The target is an HD/PDEase domain-containing protein from Bacillota: MDDKVDLIIKNNIFKYNLRKIEDLEKNRKYCKHDMQHFLDVARIMYIISLENDFNIPKYIIYTTALLHDIGRGEQYENGTAHNIASVQIAKEILHQCEYGDKQIDEILEAIGNHRNDTESFEGLSNLLYKCDKLSRDCVHCEASEGCKWPLGKRNFKINY

The starting design is an 87-residue minibinder: GDDDDDDEEYTEEELEDMYEAQHVGFMYTFTTKLGMSEEEAEARTEKAMANYFGRIEAVAKENNMTLKQAFKYMRKYYKDHPEEALQ

Here is the predicted structure of the unmutated complex.
Amino acid sequence: MDDKVDLIIKNNIFKYNLRKIEDLEKNRKYCKHDMQHFLDVARIMYIISLENDFNIPKYIIYTTALLHDIGRGEQYENGTAHNIASVQIAKEILHQCEYGDKQIDEILEAIGNHRNDTESFEGLSNLLYKCDKLSRDCVHCEASEGCKWPLGKRNFKINY
Amino acid sequence: GDDDDDDEEYTEEELEDMYEAQHVGFMYTFTTKLGMSEEEAEARTEKAMANYFGRIEAVAKENNMTLKQAFKYMRKYYKDHPEEALQ
């Protein structure tokens, strides 16, 4: 049984940190960082990758999306930037799930890259950053009045 | 880069993320740990946010450092004095 994505979601460090985020966000009225969000990001990333022939393996895309915010609980508890905390936590998970060193480096760079301000979707880092934004539905959002996203970055149209 | 970024200031997006994350932490503390109603916790969080970020800005100004440097310093301080972060 060597499905890498299945190993990620069953990993004890992943489950612990996912539950921590869920608990800390239980009263959050804005966009949450839960399993459904991670899967939505993965699906949009894979769709765009296929439409543009980026040739990124499906399991790399899903792994990256599942881990990209795994450090949010640590951020909430001690103030470490979430991308830094996510890199540290994801590194241990990826080693335990026996990913190759080059795969680990690529995934961790995408998760940690907070200077991802390009117009292109190409590359794991760009794809992750843009699709994370595109995954949210702002049309039916009940918290829009207090939302701090600039209007130009909100999704008032569903991208398909 | 952690250490190489200390001389840079935060971007607007980074600051917004940090403000939101701190708000989540205060709301959790006031509601879940201290038992306040949501309305009470919102009011208390607003005060705590202003004090918390105001102190960090003052530290940066008083010590001629960037906000990144001041946050790094204050995280160490609040690790040893966690109750003061709630003020």

The site is a largely helical surface of the target, where L24 and Y76 offer nonpolar contact among charged and polar neighbors. The binder meets it mainly with helix 2. Binder E13 and D17 pair with target K133 and R72, binder E20 pairs with target R28, binder A21 and V24 rest against target Y76, and binder Y28, T31 and T32 reach the target stretch from D23 to N27.

Every structure and binding outcome here is computed, and none is measured. Each mutant carries replacements in the binder and is compared with the working design, the best one so far, which at first is the starting design.

Combining E13->V, Y28->L and E42->D yields a binder predicted to grip the target far less firmly. Valine cannot keep binder E13's salt bridge to target K133 or its hydrogen bond to target Y129, and leucine lacks the hydroxyl that binder Y28 offers target D23. Binder E42 only grazes target K29. The mutant has no reliable modeled placement, and the loss cannot be assigned to any one replacement.

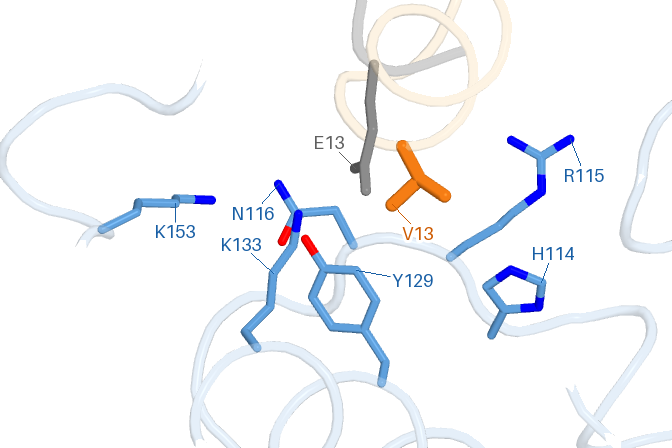
E13->V near target Y129 and K133, with the old side chain in gray, the new one in orange and target residues in blue. Dashes in these pictures mark polar contacts in a single prediction; a bond that most other predictions lack is treated as absent in the text.

Introducing D2->E leaves predicted affinity about unchanged. Neither acid makes lasting contact with the target from this loop at the binder's N-terminus, so D2 stays.

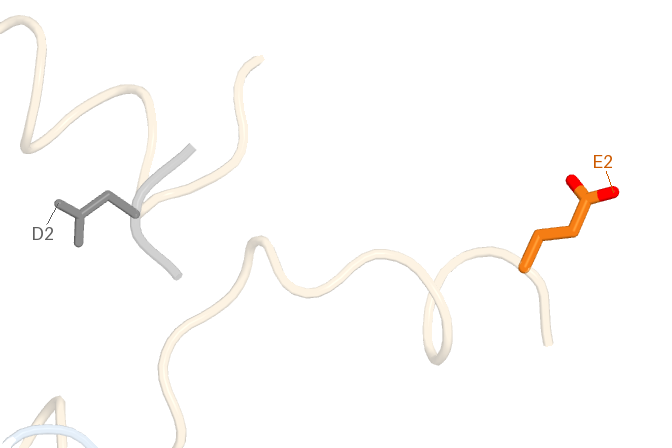
D2->E, with the old binder laid onto the new pose and no target residue close enough to draw.

The mutant with D5->E, D17->S and T31->D is predicted to be a much weaker binder. Binder D5 has no steady partner, but D17 forms a salt bridge with target R72 and hydrogen bonds with target Q75 and H82, a network that a short, neutral serine is unlikely to sustain. Binder T31 hydrogen-bonds to target N27. Losing D17 is a plausible cause, though it is not tested alone and the new pose is uncertain.

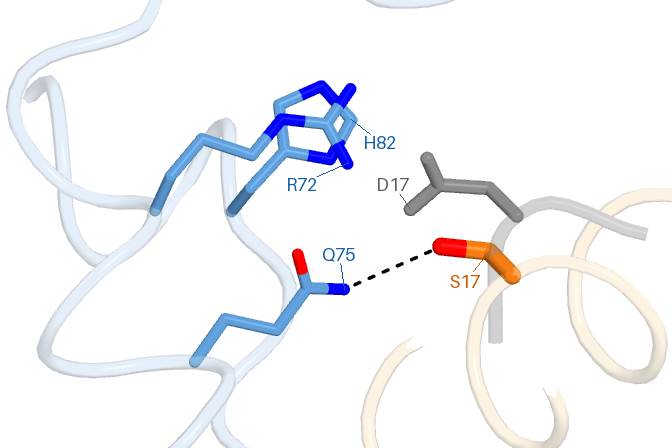
D17->S beside target R72, Q75 and H82.

The predicted outcome for Y28->S is a loss. Binder Y28 lies against target D23 and L24 and hydrogen-bonds to D23. Serine keeps a hydroxyl but gives up the ring, and the complex no longer models convincingly. The likely lesson is that this position needs reach and packing surface as well as polarity.

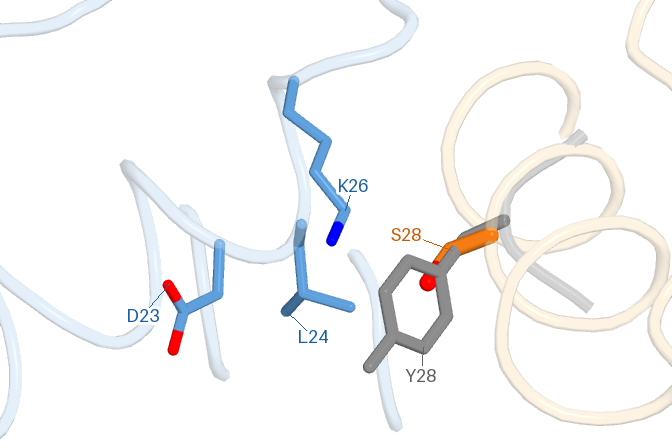
Y28->S beside target D23, L24 and K26.

Here E13->M lowers predicted binding. Methionine is long enough to lie against target Y129 as glutamate does, but it cannot form the salt bridge to target K133 and is a poor hydrogen-bond partner. With no dependable pose to inspect, we can only infer that the carboxylate matters in this design.

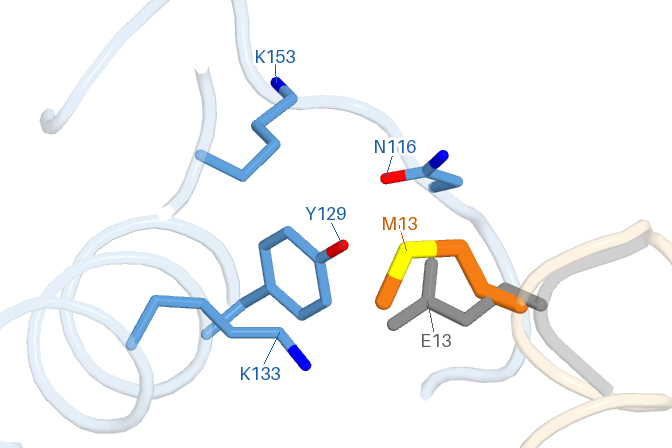
E13->M near target Y129 and K133.

The complex bearing E20->D, Y28->K and T31->V is likely looser than that of the working design. Aspartate shortens the binder acid that pairs with target R28, lysine removes the ring lying on target L24, and valine removes the hydroxyl facing target N27. No trustworthy pose emerges. The earlier serine result makes binder position 28 a suspect, but the starting design remains in place without any one replacement being convicted.

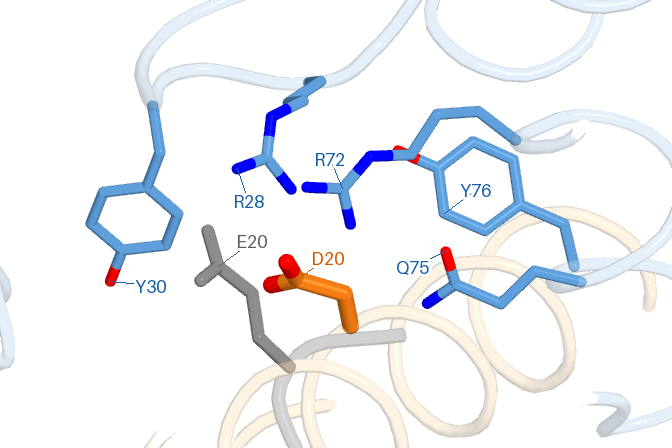
E20->D among target R28, Y30, R72, Q75 and Y76.

E38->P yields a binder predicted to hold the target more firmly. Binder E38 has no steady target contact and proline merely brushes target N27, so contacts do not explain the gain. The position is at the start of helix 3, where proline's restricted backbone is often well accommodated and may steady the fold. P38 joins the working design.

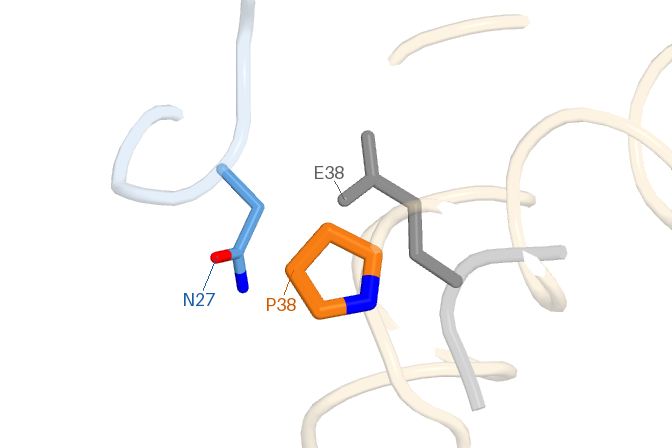
E38->P near target N27.

Introducing E13->S, H23->R and E42->A sharply decreases predicted affinity. Serine again strips binder position 13 of the charge that meets target K133. Binder H23 and E42 make only glancing contact, with target Y30 and K29 respectively. The result fits the earlier loss at position 13, but the pose is unresolved and the other replacements may contribute.

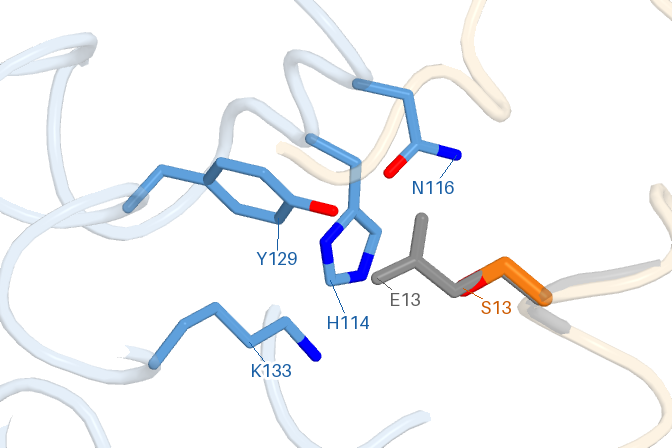
E13->S near target Y129 and K133, with the mutant laid onto the earlier design's pose.

As a variant of the working design, K68->R is expected to bind about equally well. This helix 4 position keeps its positive charge and engages the target with neither side chain. K68 is retained.

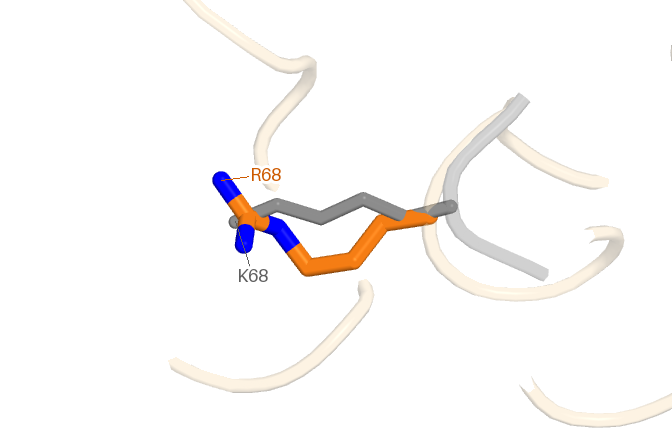
K68->R, with no target residue close enough to draw.

The predicted outcome for E20->D, now on its own, is a gain. Binder E20 both leans on target R28 and forms a salt bridge with it, while aspartate keeps just the salt bridge. The shorter side chain may hold that pairing with less flexibility to give up, though the contacts do not establish this. A replacement from a losing combination can therefore deserve a separate test, and D20 is carried forward.

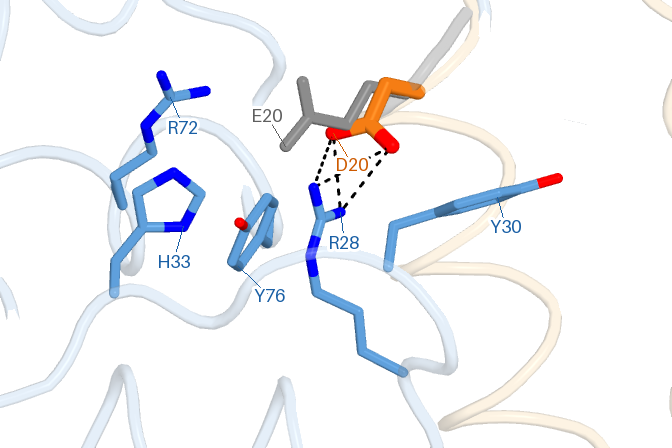
E20->D with target R28, Y30, H33, R72 and Y76.

Together, L15->Y, V24->T and G25->Y raise predicted binding. Binder position 15 stays clear of the target. Threonine, similar in shape to valine, preserves position 24's contact with target R28 and Y76, reaches target E25 and adds a hydrogen bond to R28. Binder G25 hardly meets target Y76, whereas tyrosine spreads across target L24, Y76 and E77.

There is a trade: binder Y28 loses its hydrogen bond to target D23, and binder Y28 and T32 lose their contacts with target K26. The added packing and hydrogen bonding plausibly outweigh this, but the credit belongs to the group, and all three enter the working design.

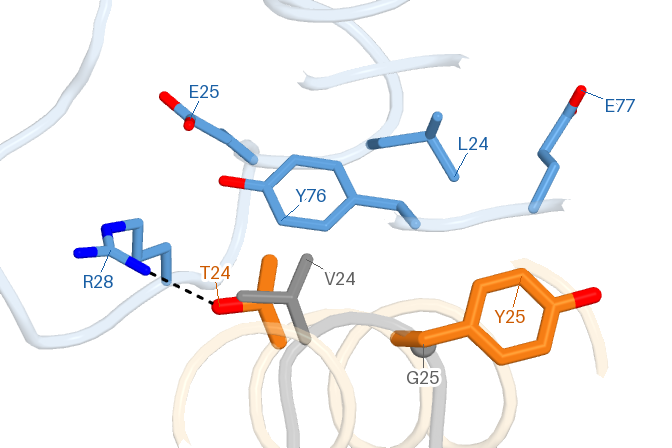
V24->T and G25->Y against target L24, E25, R28, Y76 and E77.

The complex bearing E13->L, Y28->K and E42->V is likely far looser, and its geometry cannot be modeled with confidence. By now binder E13 only skims target Y129, but binder Y28 still rests on target D23 and L24, and binder E42 has a salt bridge to target K29. Losing the ring and that charge pair could both hurt, although their effects are not separated.

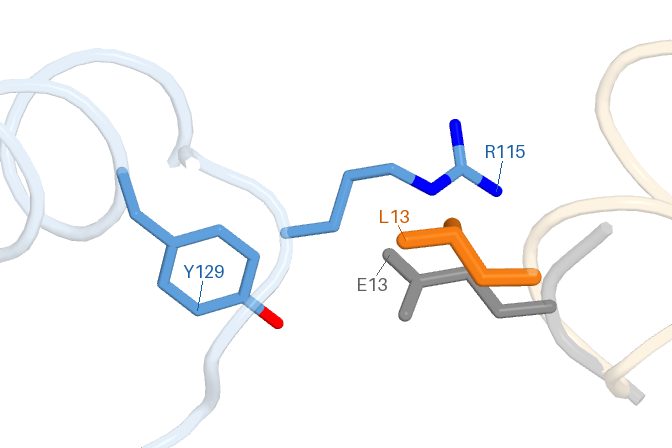
E13->L near target R115 and Y129, with the mutant laid onto the earlier design's pose.

E16->M yields a binder expected to grip about as firmly as the working design. Binder E16 lies along target K148. Methionine does too and extends to target W149, while binder H23 gains contact with target Y30. More contact does not automatically improve the prediction, and E16 stays.

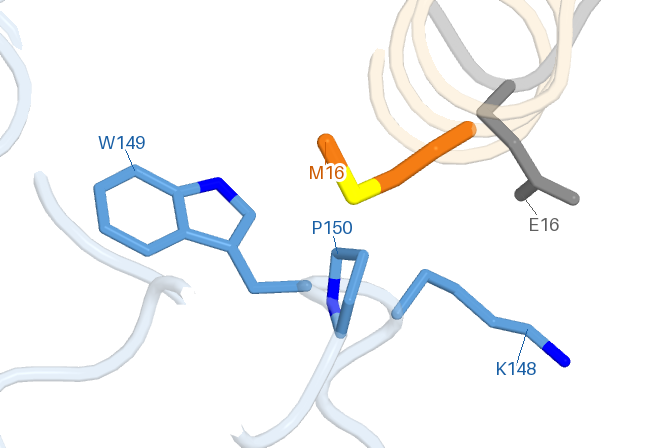
E16->M beside target K148, W149 and P150.

Introducing Y19->E leaves predicted affinity essentially where it is. Binder Y19's packing against target K148 becomes a salt bridge, and binder E16 loses touch with that lysine. Lysine offers both a hydrocarbon stem and a charged tip, so one interaction may simply substitute for the other. Y19 is kept.

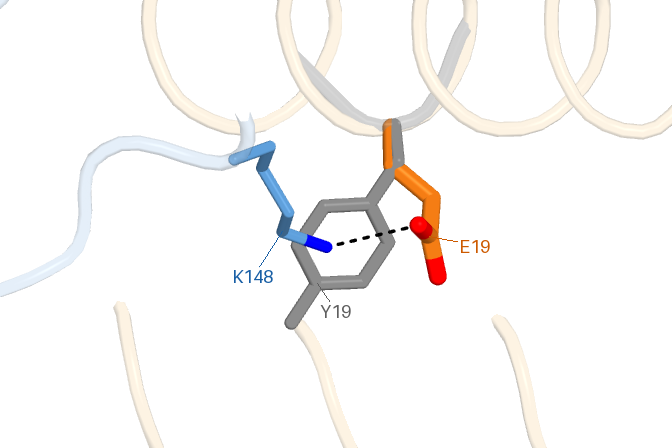
Y19->E beside target K148.

The mutant with Y25->K, E42->D and F71->M is predicted to be a similarly effective binder. Lysine at binder position 25 keeps contact with target Y76 but not L24 or E77. Aspartate preserves the bridge to target K29, and methionine gives up a faint contact with target G79. Among other shifts, binder Y28 regains its hydrogen bond to target D23, which may compensate. Tyrosine at 25 thus appears replaceable in this company, but the working design stands.

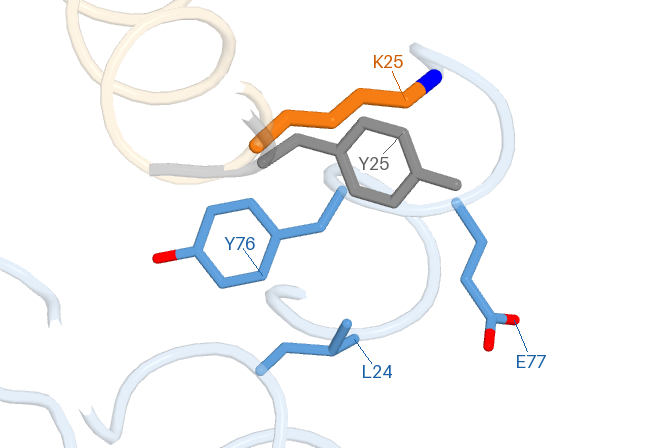
Y25->K facing target L24, Y76 and E77.

The predicted outcome for T31->V, P38->E and F71->H is a wash. Valine still touches target N27 but loses threonine's hydrogen bond, while the restored binder E38 forms one to that same residue. Histidine at 71 has no lasting target contact. Exchanging partners for target N27 may explain why giving up proline carries no evident cost here. None of the three is adopted.

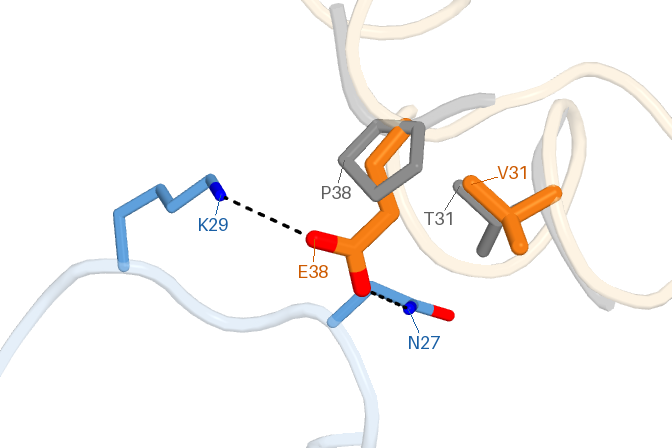
T31->V and P38->E near target N27 and K29.

Here Y52->F keeps predicted binding steady. Neither ring makes sustained contact with the target from helix 3. Binder Y25 slips off target L24 and E77 and binder H23 meets target Y30, but these indirect shifts bring no net benefit, so Y52 remains.

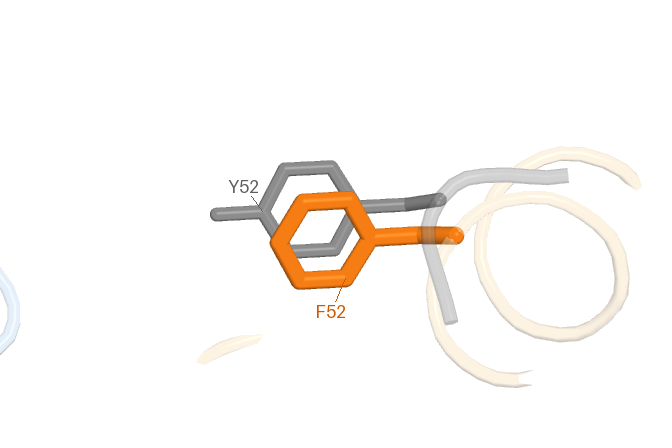
Y52->F, with no target residue close enough to draw.

The best design carries L15->Y, E20->D, V24->T, G25->Y and E38->P. It has a confidently modeled interface and is predicted to bind far better than the starting design.

Its sequence is: GDDDDDDEEYTEEEYEDMYDAQHTYFMYTFTTKLGMSPEEAEARTEKAMANYFGRIEAVAKENNMTLKQAFKYMRKYYKDHPEEALQ

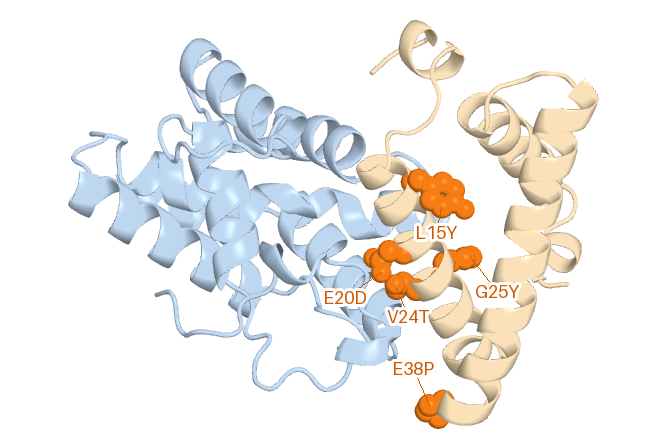
The whole final complex, with the target in pale blue, the binder in pale orange and side chains that differ from the start as orange spheres.

For this target, the predictions favor a binder helix with acids facing the basic residues and close packing around target L24 and Y76. Binder D17 meets target R72, Q75 and H82, and aspartate is preferred to glutamate at binder position 20, opposite target R28. Small binder A21 fits against target Q75 and Y76. Next to it, the favored combination has threonine at 24, hydrogen-bonding to target R28, and a large side chain at 25, while binder Y28 covers target D23 and L24.

Around this center, the models support an acid at binder position 42 for target K29, a hydrogen-bond partner for target N27, and proline at the start of helix 3. Binder R75 adds hydrogen bonds to the backbone of target E77 and N78. Binder positions 16 and 19, facing target K148, tolerate the changes tried, as do the noncontacting positions 2, 52 and 68.

The predictions argue against replacing binder Y28 or removing the acid at 13, even though E13's contacts fade in later models. Every mutant that does either fares worse. Removing the charge at binder position 17 or 42 also looks risky, though that evidence comes only from combined replacements.